Biochemist: A lone phenylalanine stands out among the aspartates at this site on the molybdopterin synthase sulfur carrier subunit from Halobacteriales.

The target sequence is: MTVEWRLFADLAERAGQRRVSVRVEPTATVGDALAALFEACPALRERGLDDDSSAVRDSVTVLCDGDPAATDDPVDDADELALLPPASGG

The starting antibody Fv is: VH: QVQLVQSGAEVKKPGASVKVSCKAFGYTFTHYYIHWVRQAPGQGLEWVGWINPKSGKTNYAQKFQGRVTMTRDTSISTAYMELSRLRSDDTAVYYCARNKGDSSTLKIWGQGTMVTVSS VL: DIQMTQSPSSVSASVGDRVTIACRASESIDSLFNWYQQRPGKAPQLLIYATSILMYGVPSRFSGSGSGTDFTLTINSLQPEDFATYYCQQYHNGRATFGGGTKLEIK

The two are predicted to dock like this:
Amino acid sequence: MTVEWRLFADLAERAGQRRVSVRVEPTATVGDALAALFEACPALRERGLDDDSSAVRDSVTVLCDGDPAATDDPVDDADELALLPPASGG
Amino acid sequence: QVQLVQSGAEVKKPGASVKVSCKAFGYTFTHYYIHWVRQAPGQGLEWVGWINPKSGKTNYAQKFQGRVTMTRDTSISTAYMELSRLRSDDTAVYYCARNKGDSSTLKIWGQGTMVTVSS
Amino acid sequence: DIQMTQSPSSVSASVGDRVTIACRASESIDSLFNWYQQRPGKAPQLLIYATSILMYGVPSRFSGSGSGTDFTLTINSLQPEDFATYYCQQYHNGRATFGGGTKLEIK
């Protein structure tokens, strides 16, 4: 299945585009969709992943249909995925 | 096509209970939370609560605690909201909606179920 | 418990006008902030999430902004299809709150 990532701020600048379509298995998780995104846009990898653990950095936020999403959450092609920096403090 | 289809309109007397259903189509029911939101005639939106269909866990707005029960039947991909000890000010359209997690960003909504409570 | 104060409660405007709708939270929130559009007789539709991100298919004349306790929805160059009721929404500790709504009517 194909899922679409929306990229914002410095993430869009690093990728050179605001939207990236990736292909994943029908049983994919958010983590699988992230891995596919970083494969398509390697420039995002250092920004999005912790060098030591390969975990998603606290300095990025993953949204699925506007909600914060965990990497083990399932995803389908009706979902809108977004990768953005965390909201600035108030 | 992802869709939530709700049960038909209900007319109830004060003191009775109502149980509204919300059947999910086109997606894996247990992967998304179901929220319930109501709207009295001519009034704004009021969040009632959510259910996680995978675990059965619920969270209710304080106003409804003790009167609302949210359940689901995963075998037929259906969520339920039951409101007891009905009062006339419970007259409203009751919507179900889904989101990925326990936050309240609601993209997909059911069509609404009118519940009228009158003597 | 966080309260949302939405203003104005109604506004009368003409096609082509610029309209601004405001919501104020009773406490500074760290939750994402959403806007919904509701046409008469229809379910609400998500318009903006995460304060400023337009849902797919929402025209660029809509914009959202804000932080802390103060949030706004702006519609530039109002179109006939924009006459509807608008609701802000936030969540905190797994609980949601909607604003009271703003009915946008044709002048």
């Amino acid at each position: 299945m194909t899922v679409e990532w929306r990229l914002f701020a410095d993430l869009a600048e690093r990728a050179g585009q605001r939207r990236v379509s990736v292909r994943v298995e029908p049983t994919a998780t958010v983590g699988d969709a992230l891995a596919a995104l970083f494969e398509a846009c390697p420039a995002l990898r250092e920004r999005g992943l912790d060098d030591d653990s390969s975990a998603v950095r606290d300095s990025v936020t993953v949204l699925c249909d506007g909600d914060p999403a965990a990497t083990d959450d399932p995803v389908d092609d009706a979902d809108e995925l977004a990768l953005l920096p965390p909201a600035s403090g108030g | 096509q992802v869709q939530l289809v709700q049960s038909g309109a209900e007319v109830k007397k004060p003191g009775a209970s109502v149980k509204v259903s919300c059947k999910a189509f086109g997606y894996t029911f247990t992967h998304y939370y179901i929220h319930w939101v109501r709207q009295a005639p001519g009034q704004g939106l009021e969040w009632v609560g959510w259910i996680n269909p995978k675990s059965g866990k619920t969270n209710y707005a304080q106003k409804f605690q003790g009167r609302v029960t949210m359940t689901r039947d995963t075998s037929i991909s259906t969520a339920y909201m039951e409101l007891s000890r009905l009062r006339s000010d419970d007259t409203a359209v009751y919507y179900c909606a889904r989101n990925k997690g326990d936050s309240s960003t609601l993209k997909i909504w059911g069509q609404g179920t009118m519940v009228t409570v009158s003597s | 418990d966080i309260q949302m104060t939405q203003s104005p409660s109604s506004v009368s405007a003409s096609v082509g006008d610029r309209v601004t709708i405001a919501c104020r939270a009773s406490e500074s929130i760290d939750s994402l902030f959403n806007w919904y559009q509701q046409r008469p007789g229809k379910a609400p539709q998500l318009l903006i999430y995460a304060t400023s991100i337009l849902m797919y298919g929402v025209p660029s004349r809509f914009s959202g902004s804000g932080s802390g306790t103060d949030f706004t929805l702006t519609i530039n160059s109002l179109q006939p299809e924009d006459f509807a009721t608008y609701y802000c929404q936030q969540y905190h500790n797994g609980r949601a709150t909607f604003g009271g709504g703003t009915k946008l009517e044709i002048k």

Structural biologist: Nothing here has been measured; structures and binding outcomes alike are computed predictions. H: and L: mark the antibody's heavy and light chains, each numbered sequentially, and residues without a prefix belong to the target.

Biochemist: What happens with L:Ser31 to Tyr, in CDR-L1?

Structural biologist: The serine has no consistent contact with the target. The change is predicted to be advantageous, and this variant becomes the parent sequence, the basis for further comparisons. The tyrosine rests against Ala87, probably bridging a gap that serine cannot. Elsewhere, H:His31 and H:Lys100 engage Asp76, while H:Arg98 and H:Lys107 give up some contacts.

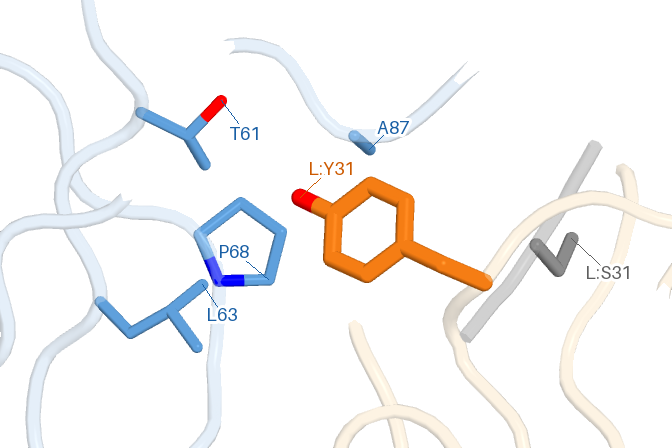
L:Ser31 to Tyr near Thr61, Leu63 and Ala87, with the old side chain gray, the new one orange and target residues blue. Here and below, any dashes link polar atoms that lie close in one sampled model; the discussion ignores those that don't recur across predictions.

Biochemist: And L:Met55 to Lys, in CDR-L2?

Structural biologist: The methionine also lacks a steady partner. Lysine is predicted to be tolerated, with essentially no difference, so the parent sequence stays. It only grazes Arg6 and Glu80, and their opposite charges may offset each other.

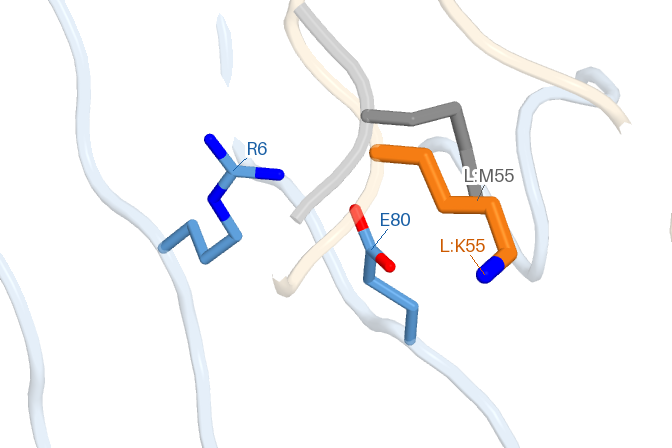
L:Met55 to Lys, with Arg6 and Glu80.

Biochemist: L:Tyr31 lies against Ala87. What about L:Tyr31 to Ile?

Structural biologist: That is predicted to be damaging. Isoleucine still meets Ala87, but the salt bridge from H:Lys100 to Asp76 disappears. A short, branched side chain may cover this surface less well than a flat ring.

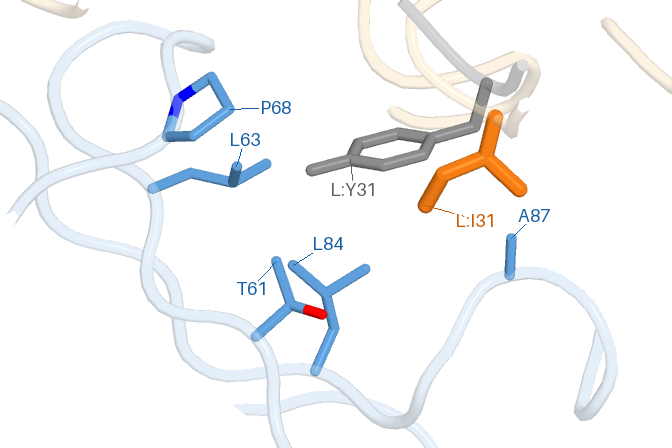
L:Tyr31 to Ile, with Thr61, Leu63 and Ala87.

Biochemist: How does the framework change L:Tyr49 to Lys fare?

Structural biologist: This tyrosine hydrogen-bonds to Arg6 and Glu80 and lies against Leu63 and Gly66. Replacing it is predicted to be severely damaging, and no reliable bound arrangement emerges. Lysine could in principle pair with Glu80, but it probably cannot replace the ring's packing, and Arg6 may repel it.

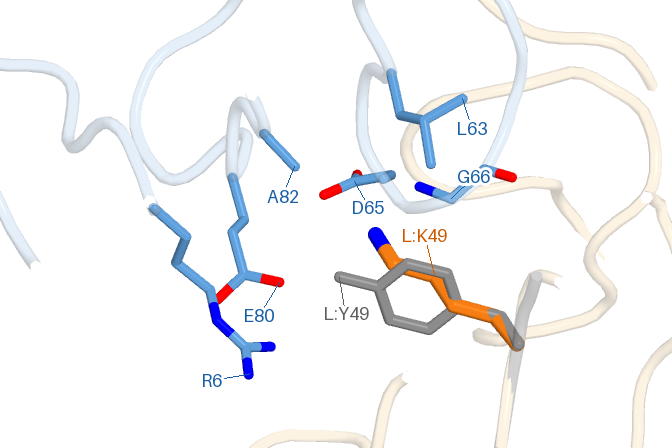
L:Tyr49 to Lys, with Arg6, Leu63, Gly66 and Glu80.

Biochemist: What of L:Ile53 to Trp, in CDR-L2?

Structural biologist: The isoleucine sits on that lone phenylalanine, Phe8, and on Leu84. Tryptophan is predicted to be damaging. It touches the same pair, so those contacts do not explain the result; perhaps the patch suits a more compact shape.

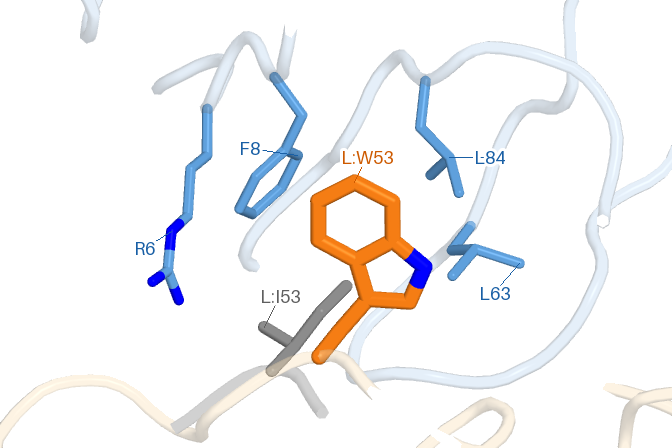
L:Ile53 to Trp, with Phe8 and Leu84.

Biochemist: Suppose the contact with Ala87 is changed through L:Tyr31 to Asp.

Structural biologist: The predicted effect is strongly damaging, and the antibody cannot be placed on the target with confidence. A plausible reason is that a carboxylate is costly to strip of water beside a nonpolar patch, especially on an already acidic target.

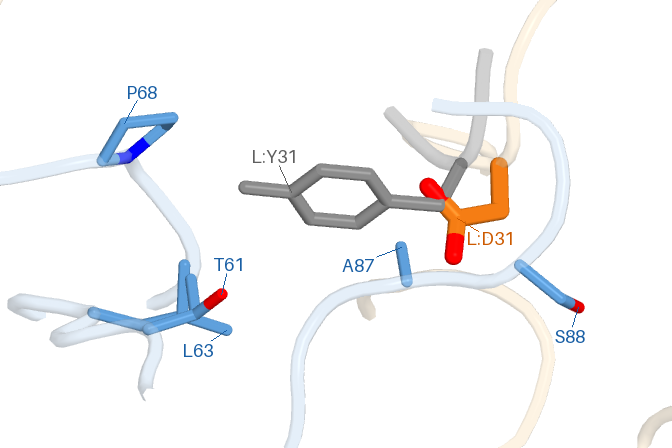
L:Tyr31 to Asp, with Leu63, Pro68 and Ala87.

Biochemist: In CDR-H3, what does H:Ser103 to Ala do?

Structural biologist: The serine touches Asp67 and hydrogen-bonds to it. Alanine is predicted to be advantageous and joins L:Tyr31 in the parent sequence. It keeps the packing without the bond. Asp67 has other partners in this loop, so the hydroxyl may not repay the cost of shedding its water.

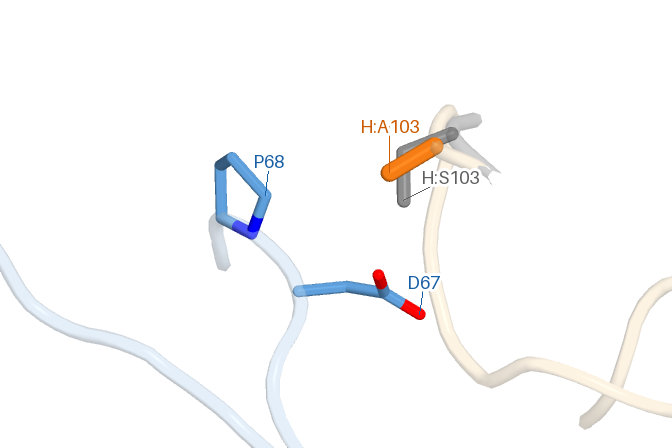
H:Ser103 to Ala, with Asp67 and Pro68.

Biochemist: How about L:Tyr31 to His on that background?

Structural biologist: Here the tyrosine spans Thr61, Leu63 and Ala87. Histidine is predicted to be damaging, and it holds no lasting contact with the target. Its smaller, more polar ring suggests that being aromatic is not enough.

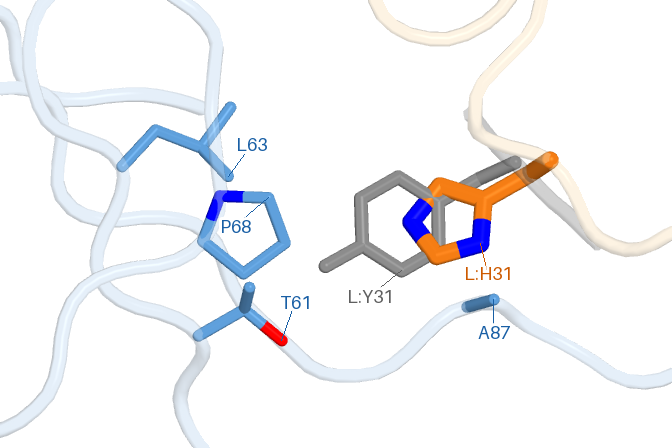
L:Tyr31 to His, with Thr61, Leu63 and Ala87.

Biochemist: And L:Tyr56 to Phe, in CDR-L2?

Structural biologist: The tyrosine just brushes Arg19 and Glu80. Removing its hydroxyl is predicted to be damaging, although phenylalanine settles against Arg19 and H:Tyr32 gains a hydrogen bond to Asp76. The contacts offer no clear cause; the hydroxyl may suit these charged surroundings.

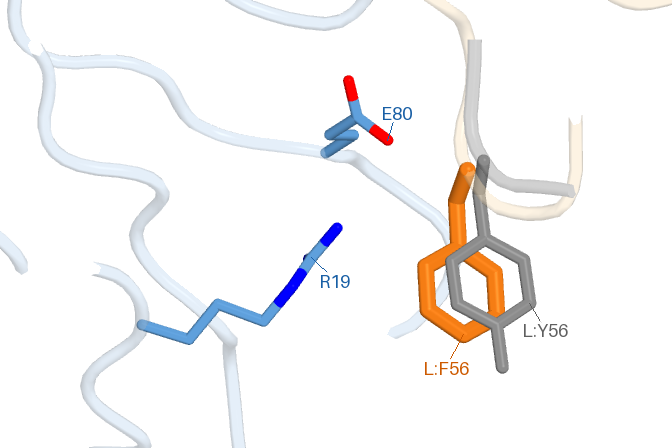
L:Tyr56 to Phe, with Arg19 and Glu80.

Biochemist: What follows from H:Lys107 to His, in CDR-H3?

Structural biologist: The lysine forms a salt bridge with Asp65. This change is predicted to be very damaging, leaving no dependable model of the complex. Histidine is shorter and mostly uncharged at neutral pH, so it probably cannot sustain that pairing.

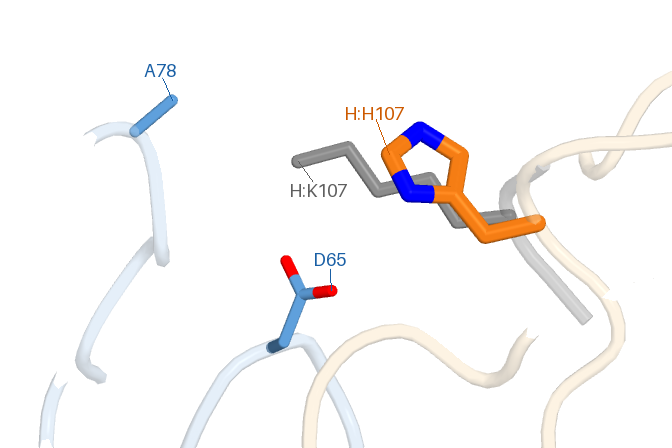
H:Lys107 to His, with Asp65 and Ala78.

Biochemist: Where L:Ile53 meets Phe8 and Leu84, what about L:Ile53 to Pro?

Structural biologist: Proline is predicted to be damaging. It retains Phe8 but lets go of Leu84, so it seems to cover too little of the patch. Its constrained backbone might also disturb the loop.

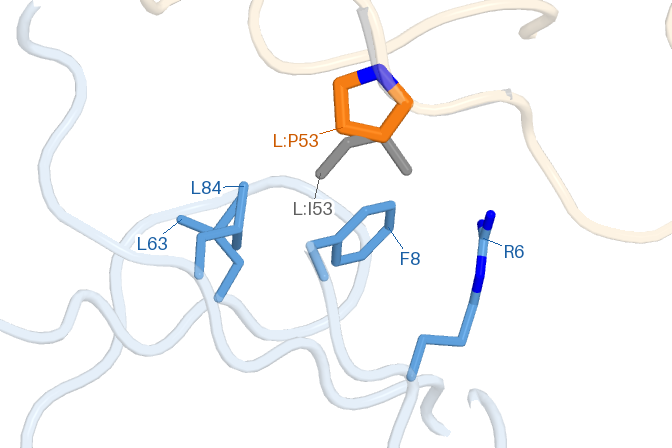
L:Ile53 to Pro, with Phe8 and Leu84.

Biochemist: Over in CDR-H1, how does H:Thr28 to Tyr compare?

Structural biologist: The threonine makes only glancing contact with Asp76. The variant is predicted to be damaging. Tyrosine engages Asp76 no better, while H:His31 loses its packing with Asp76 and L:Ile53 with Leu84. The added bulk may unsettle the fit.

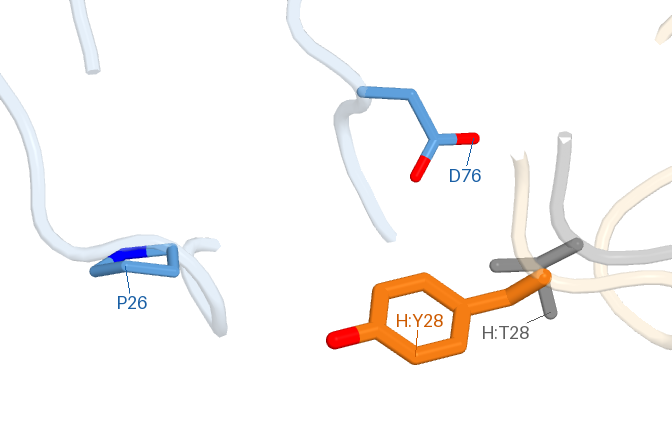
H:Thr28 to Tyr, with Pro26 and Asp76.

Biochemist: And H:Thr28 to Arg, from that same light touch on Asp76?

Structural biologist: It too is predicted to be damaging. Arginine makes a salt bridge with Asp76 and a hydrogen bond to the Pro26 backbone, so the contacts alone do not account for it. Taken with tyrosine, it suggests that this position prefers a small residue.

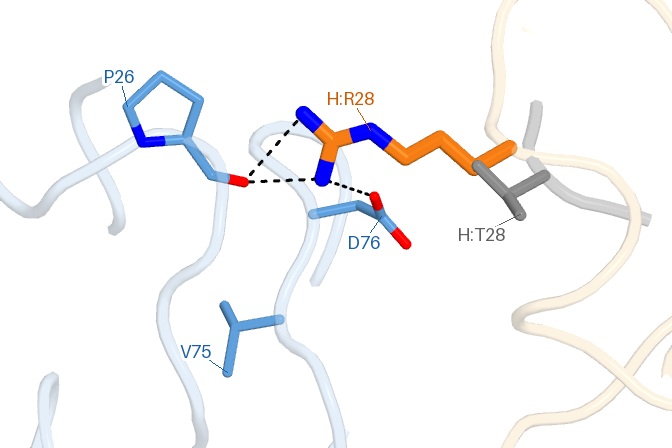
H:Thr28 to Arg, with Pro26, Val75 and Asp76.

Biochemist: What does H:Gly101 to Lys do in CDR-H3?

Structural biologist: The glycine backbone hydrogen-bonds to Asp67. A lysine there is predicted to be damaging. It packs and forms a salt bridge with Asp73, but the Asp67 bond goes, and H:His31 and H:Lys100 release Asp76. The new pairing may draw the loop out of a better arrangement.

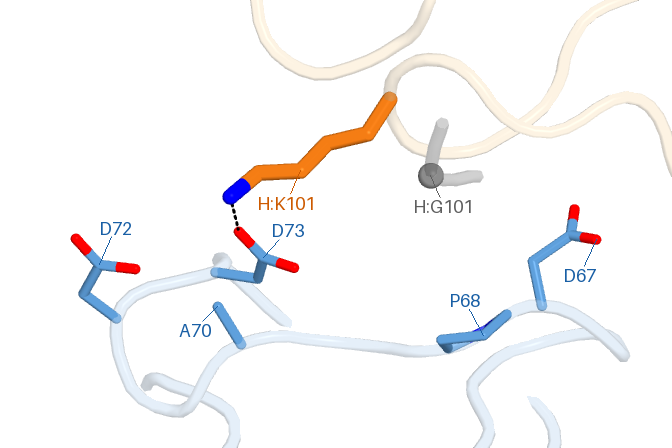
H:Gly101 to Lys, with Asp67 and Asp73.

Biochemist: In the same loop, what about H:Asn99 to His?

Structural biologist: The asparagine lies against Asp67 and hydrogen-bonds to it. Histidine is predicted to be severely damaging. It keeps both interactions and also reaches Asp65, while H:Arg98 pairs with Asp76 and Asp79. However, H:His31 and H:Lys100 again lose Asp76, so the larger ring may force an unfavorable rearrangement.

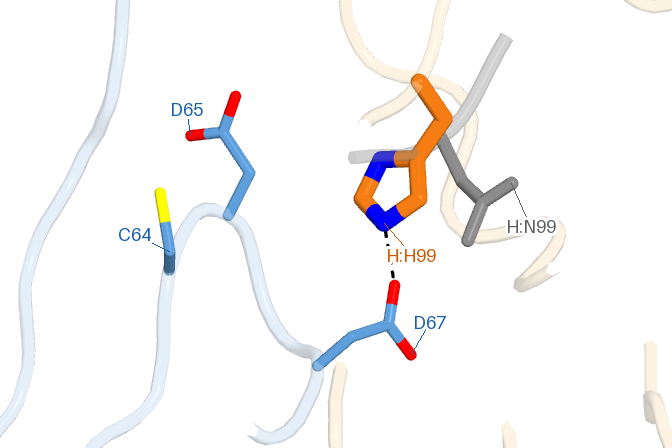
H:Asn99 to His, with Cys64, Asp65 and Asp67.

Biochemist: H:Lys107 pairs with Asp65. How does H:Lys107 to Ala turn out?

Structural biologist: A heavily damaging effect is predicted, with no trustworthy placement of the antibody. Since both a ring and a small side chain fare badly here, the likely requirement is a positive charge with enough reach.

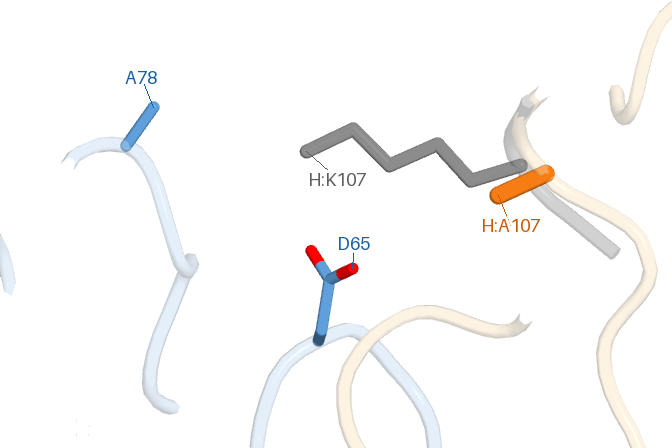
H:Lys107 to Ala, with Asp65 and Ala78.

Biochemist: What about L:Tyr31 to Asn, where the ring covers Thr61, Leu63 and Ala87?

Structural biologist: Asparagine is predicted to be strongly damaging. Of those partners it keeps only Ala87, and new contacts from H:Arg98 to Asp65 and H:Lys100 to Pro74 do not compensate. A small polar amide is probably a poor match for this largely nonpolar surface.

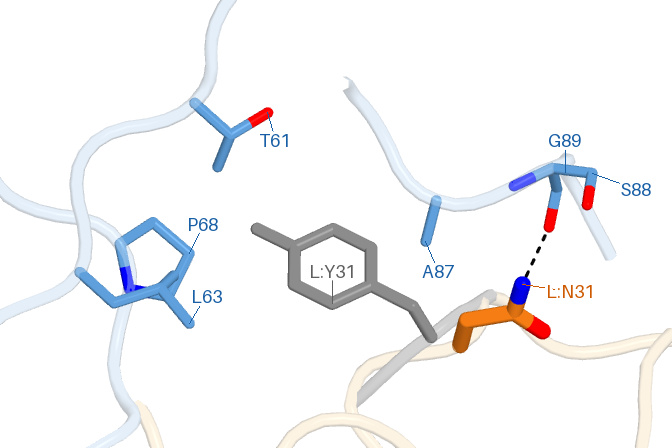
L:Tyr31 to Asn, with Thr61, Leu63 and Ala87.

Biochemist: And H:Asn99 to Ser, given the asparagine's packing and hydrogen bond with Asp67?

Structural biologist: Serine is predicted to be advantageous and enters the parent sequence. It scarcely reaches Asp67, but H:Arg98 gains a salt bridge with Asp65, and H:Lys107 a hydrogen bond to the Ala78 backbone. A smaller residue may give its neighbors room to settle, which would also fit the histidine result.

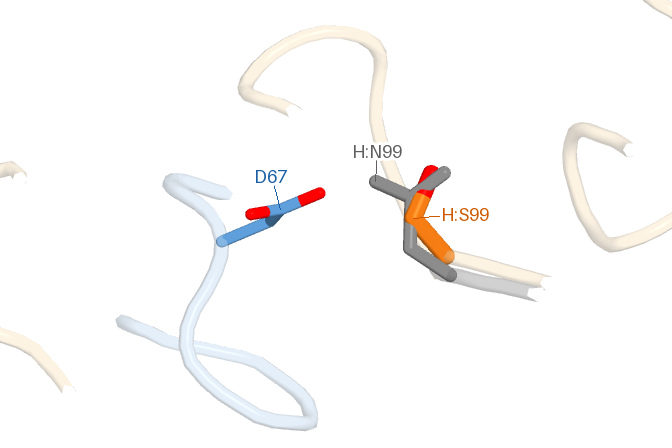
H:Asn99 to Ser, with Asp67.

Biochemist: Which variant stands best overall?

Structural biologist: The one combining L:Ser31 to Tyr, H:Ser103 to Ala and H:Asn99 to Ser. Together they are predicted to be highly advantageous over the start, though the modelled interface carries only moderate confidence.

Its sequence is: VH: QVQLVQSGAEVKKPGASVKVSCKAFGYTFTHYYIHWVRQAPGQGLEWVGWINPKSGKTNYAQKFQGRVTMTRDTSISTAYMELSRLRSDDTAVYYCARSKGDASTLKIWGQGTMVTVSS VL: DIQMTQSPSSVSASVGDRVTIACRASESIDYLFNWYQQRPGKAPQLLIYATSILMYGVPSRFSGSGSGTDFTLTINSLQPEDFATYYCQQYHNGRATFGGGTKLEIK

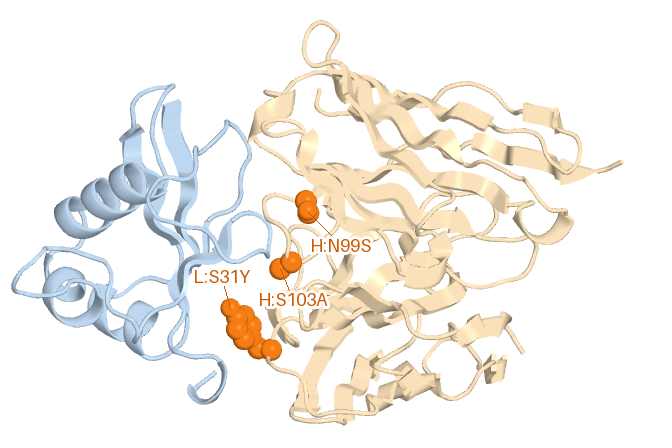
The whole final complex, with the target pale blue, the antibody pale orange and side chains that differ from the start as orange spheres.

Biochemist: So what does this target want from a binder?

Structural biologist: Along its acidic loops, the predictions favor well-placed positive charges, notably H:Lys107 at Asp65. In the modelled complex, H:Arg98 shares that aspartate, H:Lys100 and H:Tyr32 meet Asp76 and Asp79, and H:Thr105 holds Gly66 and Asp67, although no variant probes those antibody positions. Around Asp67, small residues are favored: H:Ser99, H:Gly101 and H:Ala103.

On the more nonpolar surface, they favor L:Tyr31 at Ala87, a compact, branched L:Ile53 on Phe8 and Leu84, and L:Tyr49 combining packing at Leu63 with a hydrogen bond to Glu80. They argue against replacing those tyrosines with charged or smaller polar residues, removing the hydroxyl of L:Tyr56, or adding bulk at H:28, H:99 or H:101, even when that brings a new salt bridge.